User: A loop phenylalanine, joined by tyrosines, tryptophans and lysines, marks this site on glutathione S-transferase U20 from Arabidopsis thaliana.

Target: MANLPILLDYWPSMFGMRARVALREKGVEFEYREEDFSNKSPLLLQSNPIHKKIPVLVHNGKPVCESLNVVQYVDEAWPEKNPFFPSDPYGRAQARFWADFVDKKFTDAQFKVWGKKGEEQEAGKKEFIEAVKILESELGDKPYFGGDSFGYVDISLITFSSWFQAYEKFGNFSIESESPKLIAWAKRCMEKESVSKSLPDSEKIVAYAAEYRKNNL

Starting minibinder: SPRNLSDLPEDEQEEVYSFMKRFKEYVKENGVSDDDLYDEFEKYMEKYLPPKLRQVALNLYDVQYGWR

How do they meet?

Reply: Every structure and binding effect here is a prediction, and none is an experimental finding. The binder's Trp67 lies among the target's Phe37, Tyr10, Pro12 and Trp163, while its Asp62 forms a salt bridge with target Lys40. Binder Leu5 and Ser6 make backbone hydrogen bonds to target Asn215.

User: What do Leu5Phe and Val63Gln do to the binder?

Reply: They bring a large predicted loss, so the start remains the working design. Binder Val63 sits against target Phe111, Trp114 and Tyr212, and binder Leu5 against target Asn216. The variant cannot be placed reliably, and neither mutation can be blamed alone.

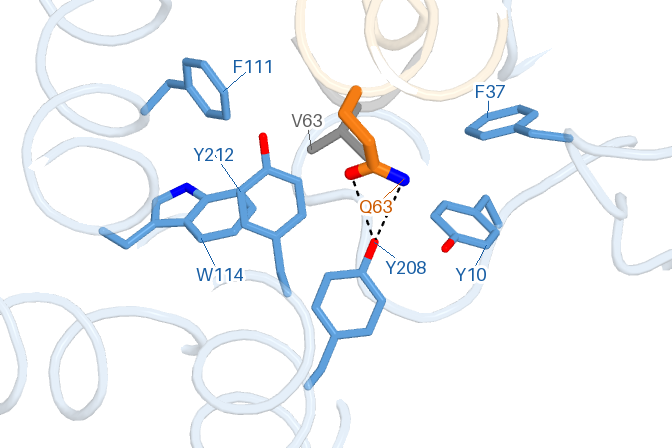
Val63Gln is shown with the old side chain gray, the new one orange, and target residues including Phe111, Trp114 and Tyr212 blue. Throughout, dashed lines are the polar contacts of just the one model drawn; the text counts only contacts that most of the models share.

User: What about Leu5Phe, Asp35Ala, Asp62Leu and Gly66Phe?

Reply: This step ranks far worse and is dropped. It removes the carboxylates that bond to target His51 and Lys40, which may matter, but there is no dependable structure to check.

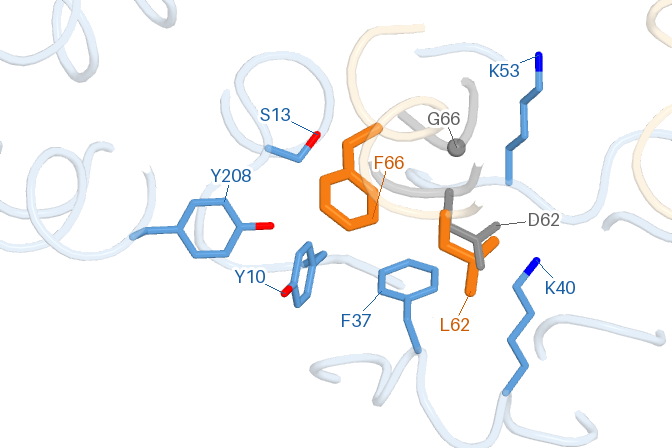
Gly66Phe and Asp62Leu appear with target Tyr10, Phe37, Lys40 and Lys53.

User: And Phe23Gln alone?

Reply: It gives a slight predicted gain and joins the working design. Neither side chain at this first-helix position touches the target consistently. A salt bridge appears between binder Asp39 and target Lys52, so the effect may be indirect.

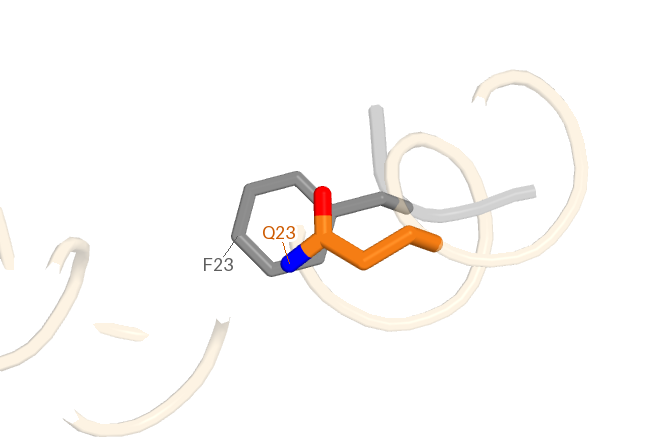
Phe23Gln has no target residue near enough to draw.

User: How does Val63Gln fare with Gly66Phe?

Reply: The pair ranks better, and both are kept. In the third helix, glycine offered only a backbone hydrogen bond to target Ile54. Phenylalanine keeps it and nestles among target Tyr10, Phe37, Lys40, Leu44, Lys53 and Ile54, plausibly filling space between rings and aliphatic chains. Binder position 63 trades target Trp114 for Phe37. Both mutations appeared in losing combinations, so context seems to matter.

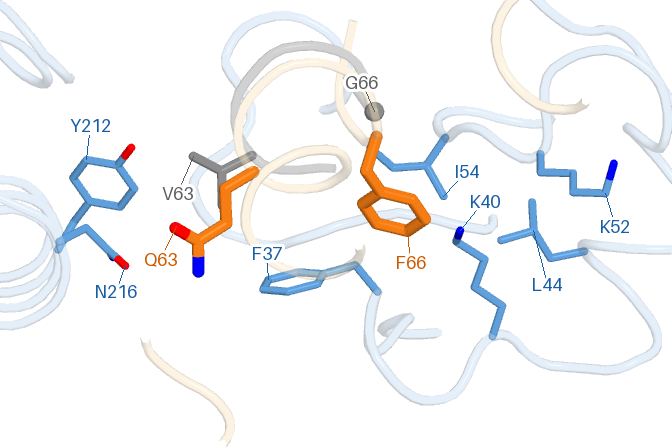
Gly66Phe and Val63Gln are drawn with target Phe37, Lys40, Ile54 and Tyr212.

User: What comes of Leu5Phe, Val16Leu, Lys24Glu and Leu60Gln?

Reply: A slight predicted loss leaves the working design unchanged. Binder Phe5 rests on target Asn216, which Gln60 only grazes where leucine made fuller contact. Binder positions 16 and 24 have no lasting target contact either way. The hydrogen bond from binder Tyr38 to target Lys40 disappears, a possible cost.

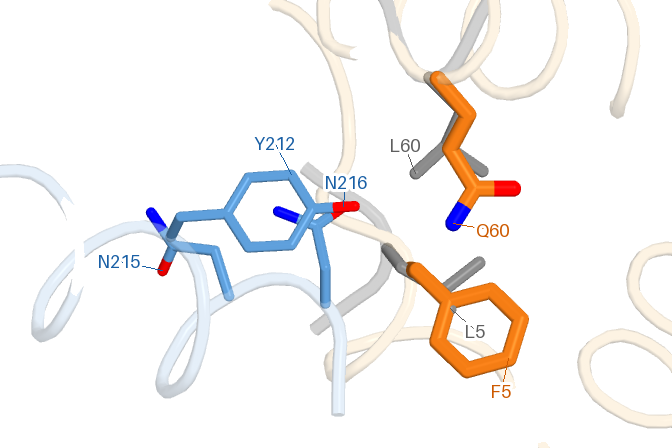
Leu5Phe and Leu60Gln appear with target Tyr212, Asn215 and Asn216.

User: And Leu5Phe, Asp35Glu, Gln63His and Phe66Gly?

Reply: Together they are predicted to impair binding greatly and are discarded. No trustworthy pose emerges. Stripping the binder's Phe66 ring from its pocket is a plausible cause, though the other mutations may contribute.

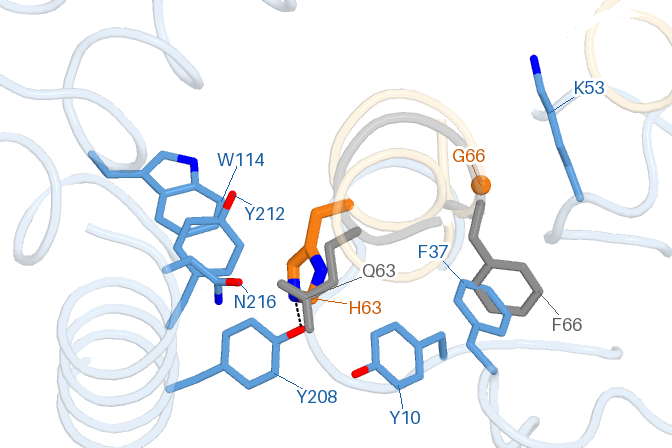
Phe66Gly and Gln63His are shown with target Tyr10, Phe37 and Tyr212.

User: What if Phe66Gly comes with just Gln55Asp?

Reply: That ranks far worse and is dropped, with the binder's placement uncertain. Binder Gln55 only brushes target Ser38, so the missing ring is the likelier cause, although the added charge is not tested separately.

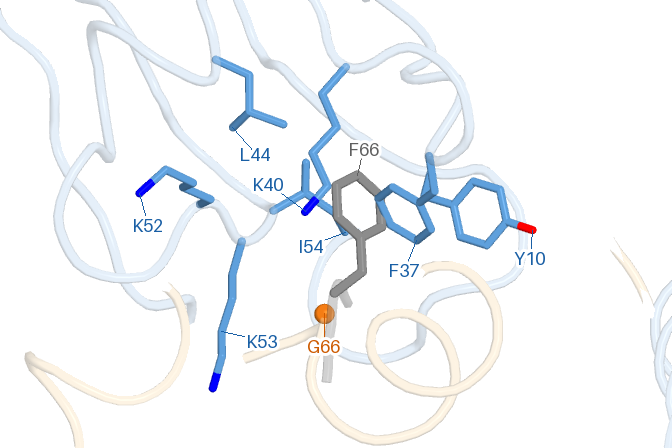
Phe66Gly is drawn with target Tyr10, Phe37, Leu44 and Ile54.

User: How does Leu5His do?

Reply: It ranks worse, so leucine stays. This loop position loses its backbone hydrogen bond to target Asn216, and histidine hardly meets Asn215 or Asn216. Binder Ser6 and Leu60 also lose packing there, suggesting a looser hold on the target's C-terminal end despite new hydrogen bonds nearby.

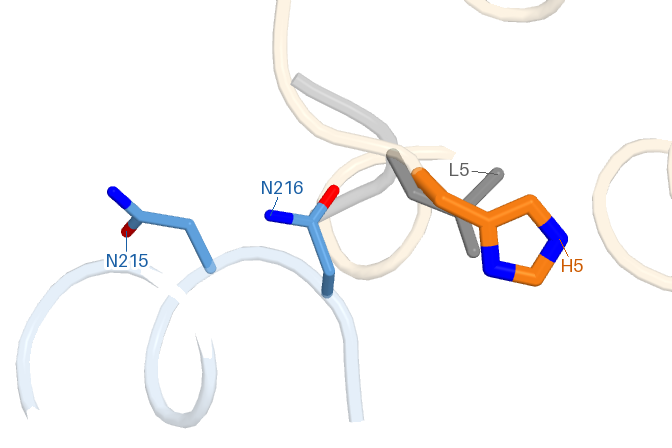
Leu5His appears beside target Asn215 and Asn216.

User: What about Tyr17Arg, Asp35Ala, Leu60Gln and Trp67Leu?

Reply: This step is predicted to improve binding, and all four carry forward. The smaller binder Leu67 keeps target Tyr10, Pro12, Ser13 and Trp114, gives up Met14, Ile54 and Trp163, and adds Tyr208. Binder Arg17, Ala35 and Gln60 make only glancing contacts, while binder Gln64 gains a hydrogen bond to target Tyr212. Leucine may let the helix settle differently, but no single mutation can take the credit.

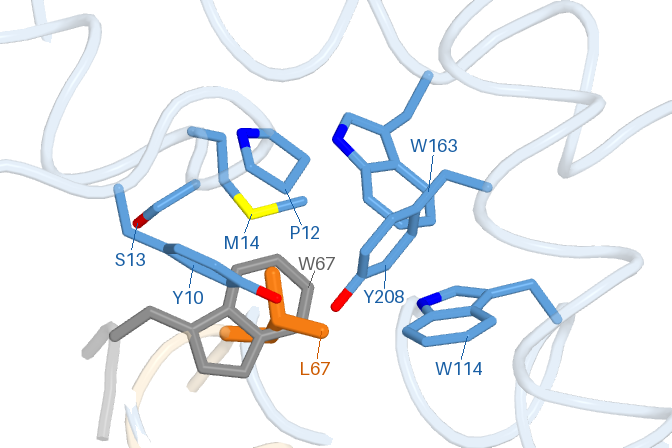
Trp67Leu is shown among target Tyr10, Pro12, Trp114, Trp163 and Tyr208.

User: And Ser6Gln, Asp34Tyr, Ala35Leu and Gln64Met?

Reply: The predicted loss is large, and none is kept. Binder Met64 loses glutamine's hydrogen bond to target Tyr212 and most of its contact with Phe111. The bond from binder Gln63 to target Tyr208 goes too, and binder Tyr34 finds no steady partner. Added contacts from binder Gln6 to target Leu217 and binder Leu35 to target His51 apparently cannot compensate.

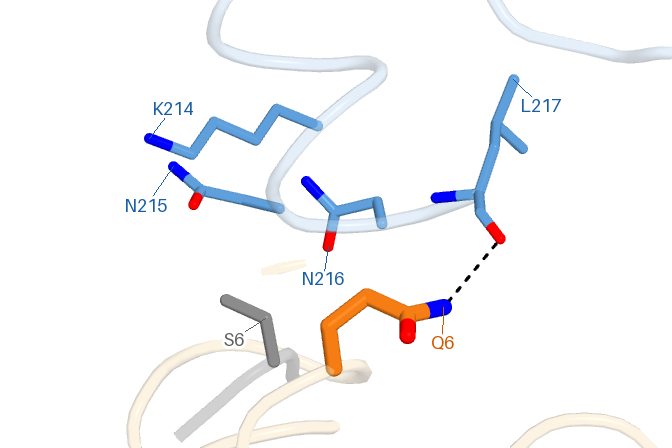
Ser6Gln appears with target Asn215, Asn216 and Leu217.

User: What does Asp34Glu do?

Reply: The ranking is essentially unchanged, and aspartate stays. It only skims target His51, whereas glutamate approaches the like-charged target Glu66. A new salt bridge from binder Glu42 to target Lys52 may offset that repulsion.

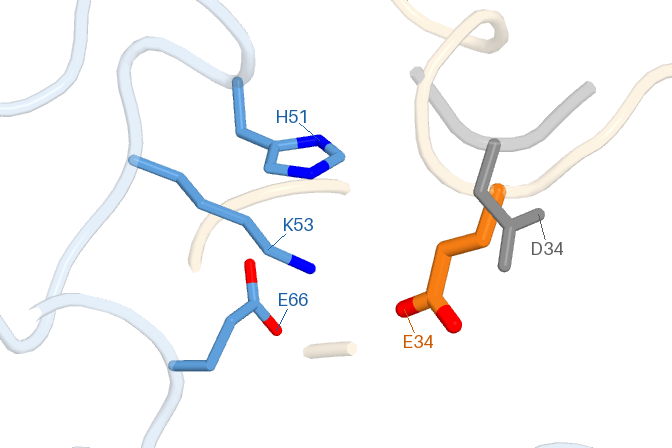
Asp34Glu is drawn with target His51, Lys53 and Glu66.

User: And Asn4His?

Reply: It ranks about level and is not adopted. Either side chain lies against target Asn215, which may explain the tolerance.

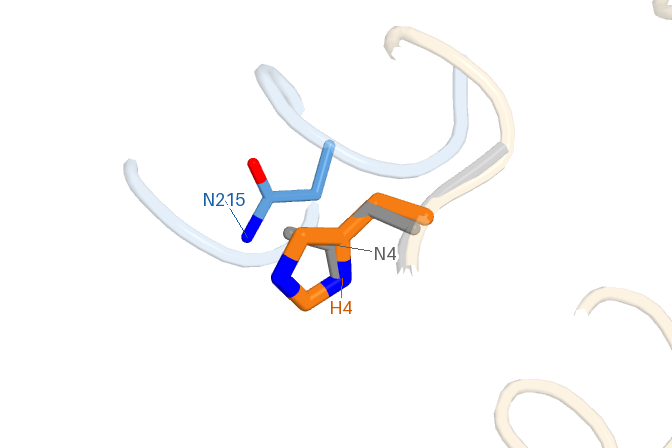
Asn4His is shown beside target Asn215.

User: How about Asn59Asp, Gln64Tyr, Phe66Met and Leu67Arg?

Reply: They rank far worse and are set aside. With no reliable pose, the new contacts are unknown. Binder Arg67 would bring charge into a largely nonpolar pocket, while the Phe66 ring and the hydrogen-bonding Gln64 amide are also replaced. Any of these could hurt.

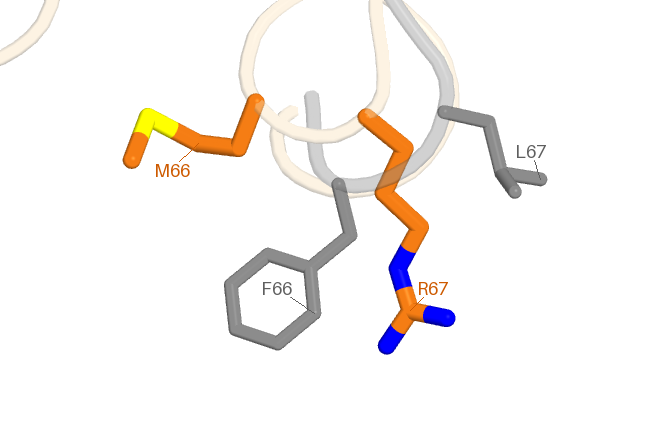
Phe66Met and Leu67Arg are shown with the old binder overlaid on the new pose and no target residue close enough to draw.

User: What follows from Ser6Gln, Ala35Phe, Gln60Tyr and Asp62Tyr?

Reply: They are predicted to impair binding, so the working design stands. Binder Phe35 and Tyr60 gain packing against target Lys53 and Asn216, respectively, and binder Gln6 bonds to target Leu217. However, binder Tyr62 cannot keep the salt bridge to target Lys40, which may outweigh those additions.

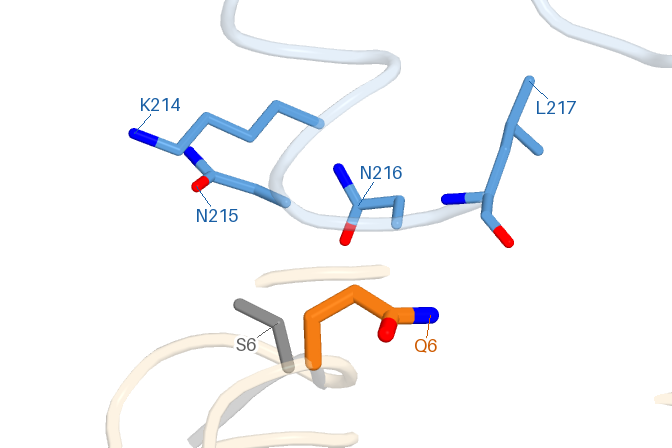
Ser6Gln is drawn with target Lys214 through Leu217.

User: And Gln63Val with Leu67Trp?

Reply: Restoring these starting residues ranks worse, so neither returns. Tryptophan regains target Met14 and Trp163, but valine cannot hydrogen-bond to target Tyr208, and binder Gln64 loses its bond to target Tyr212. These polar links may be worth more than extra bulk.

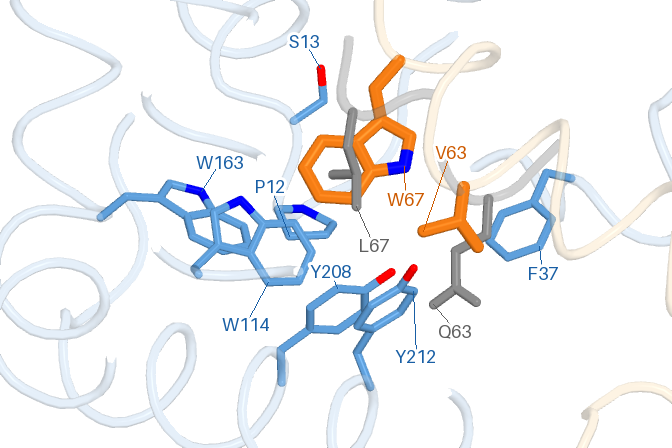
Leu67Trp and Gln63Val appear with target Trp114, Trp163, Tyr208 and Tyr212.

User: What about Ala35Glu, Tyr65Lys, Phe66Gly and Leu67Trp?

Reply: This step is a large predicted loss and is rejected. The complex is too uncertain to read. The binder's Phe66 ring is gone again, and its Lys65 would put positive charge where tyrosine lay against target His51 and Lys53, possibly repelling that lysine.

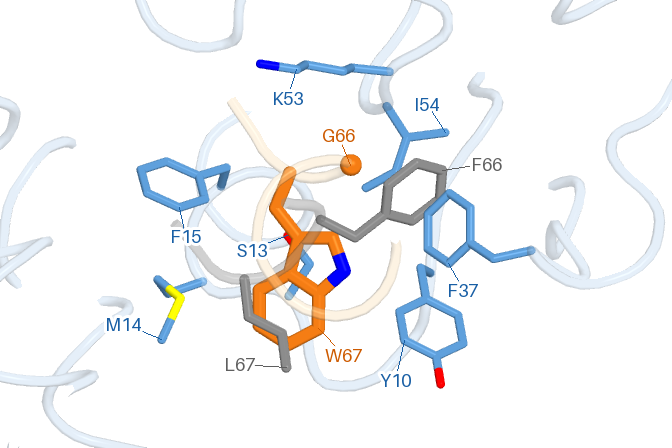
Leu67Trp and Phe66Gly are shown with target Tyr10, Phe15, Phe37 and Ile54, the old binder overlaid on the new pose.

User: How do Asn4Gln and Asn59Gln fare?

Reply: They rank worse, and both asparagines stay. Binder Gln4 still meets target Asn215, and binder Gln59 lightly touches target Phe37. Yet binder Leu5 and Ser6 lose their backbone bonds to target Asn215, suggesting that even conservative lengthening can shift this loop.

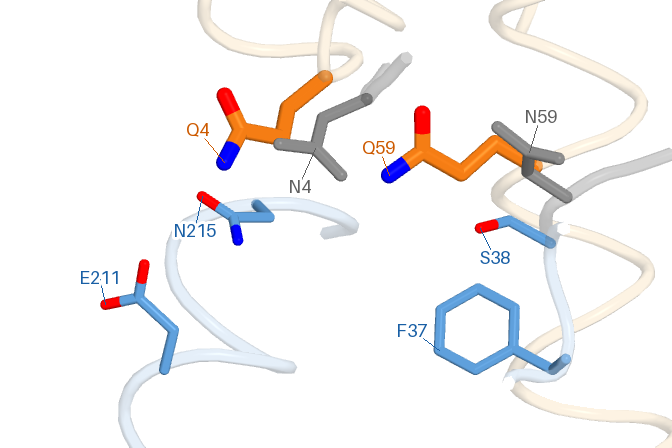
Asn4Gln and Asn59Gln appear with target Phe37, Ser38 and Asn215.

User: Which design is best overall?

Reply: The working design carrying Tyr17Arg, Phe23Gln, Asp35Ala, Leu60Gln, Val63Gln, Gly66Phe and Trp67Leu ranks far better than the start, with moderate confidence in its predicted interface.

Final sequence: SPRNLSDLPEDEQEEVRSFMKRQKEYVKENGVSDADLYDEFEKYMEKYLPPKLRQVALNQYDQQYFLR

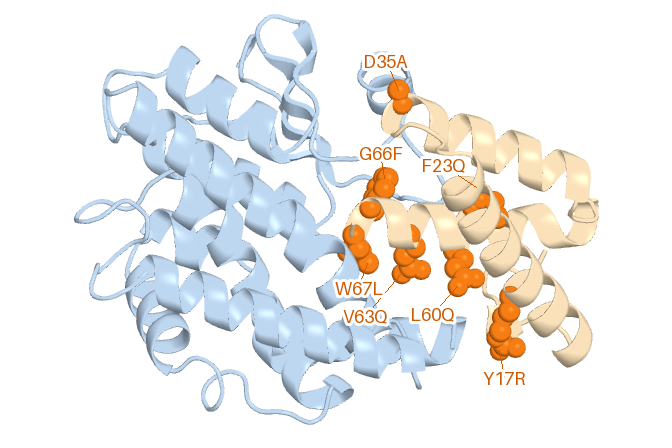
The whole complex shows the target pale blue, the binder pale orange, and side chains that differ from the start as orange spheres.

User: What does this target want from a binder?

Reply: The predictions favor an interface centered on the end of the binder's third helix: phenylalanine at 66 against target Tyr10, Phe37 and Ile54, and a moderately sized nonpolar residue at 67 near target Pro12 and Trp114. Beside them, they favor glutamines at 63 and 64 to hydrogen-bond with target Tyr208 and Tyr212, aspartate at 62 facing target Lys40, and tyrosine at 65 against target Lys53. A second anchor pairs the backbone of binder Leu5 and Ser6 with target Asn215.

They disfavor returning binder position 66 to glycine, adding positive charge at 65 or 67, replacing the polar groups at 62 to 64, and putting histidine at 5. Most of these preferences are inferred from combined mutations, so each may depend on its neighbors.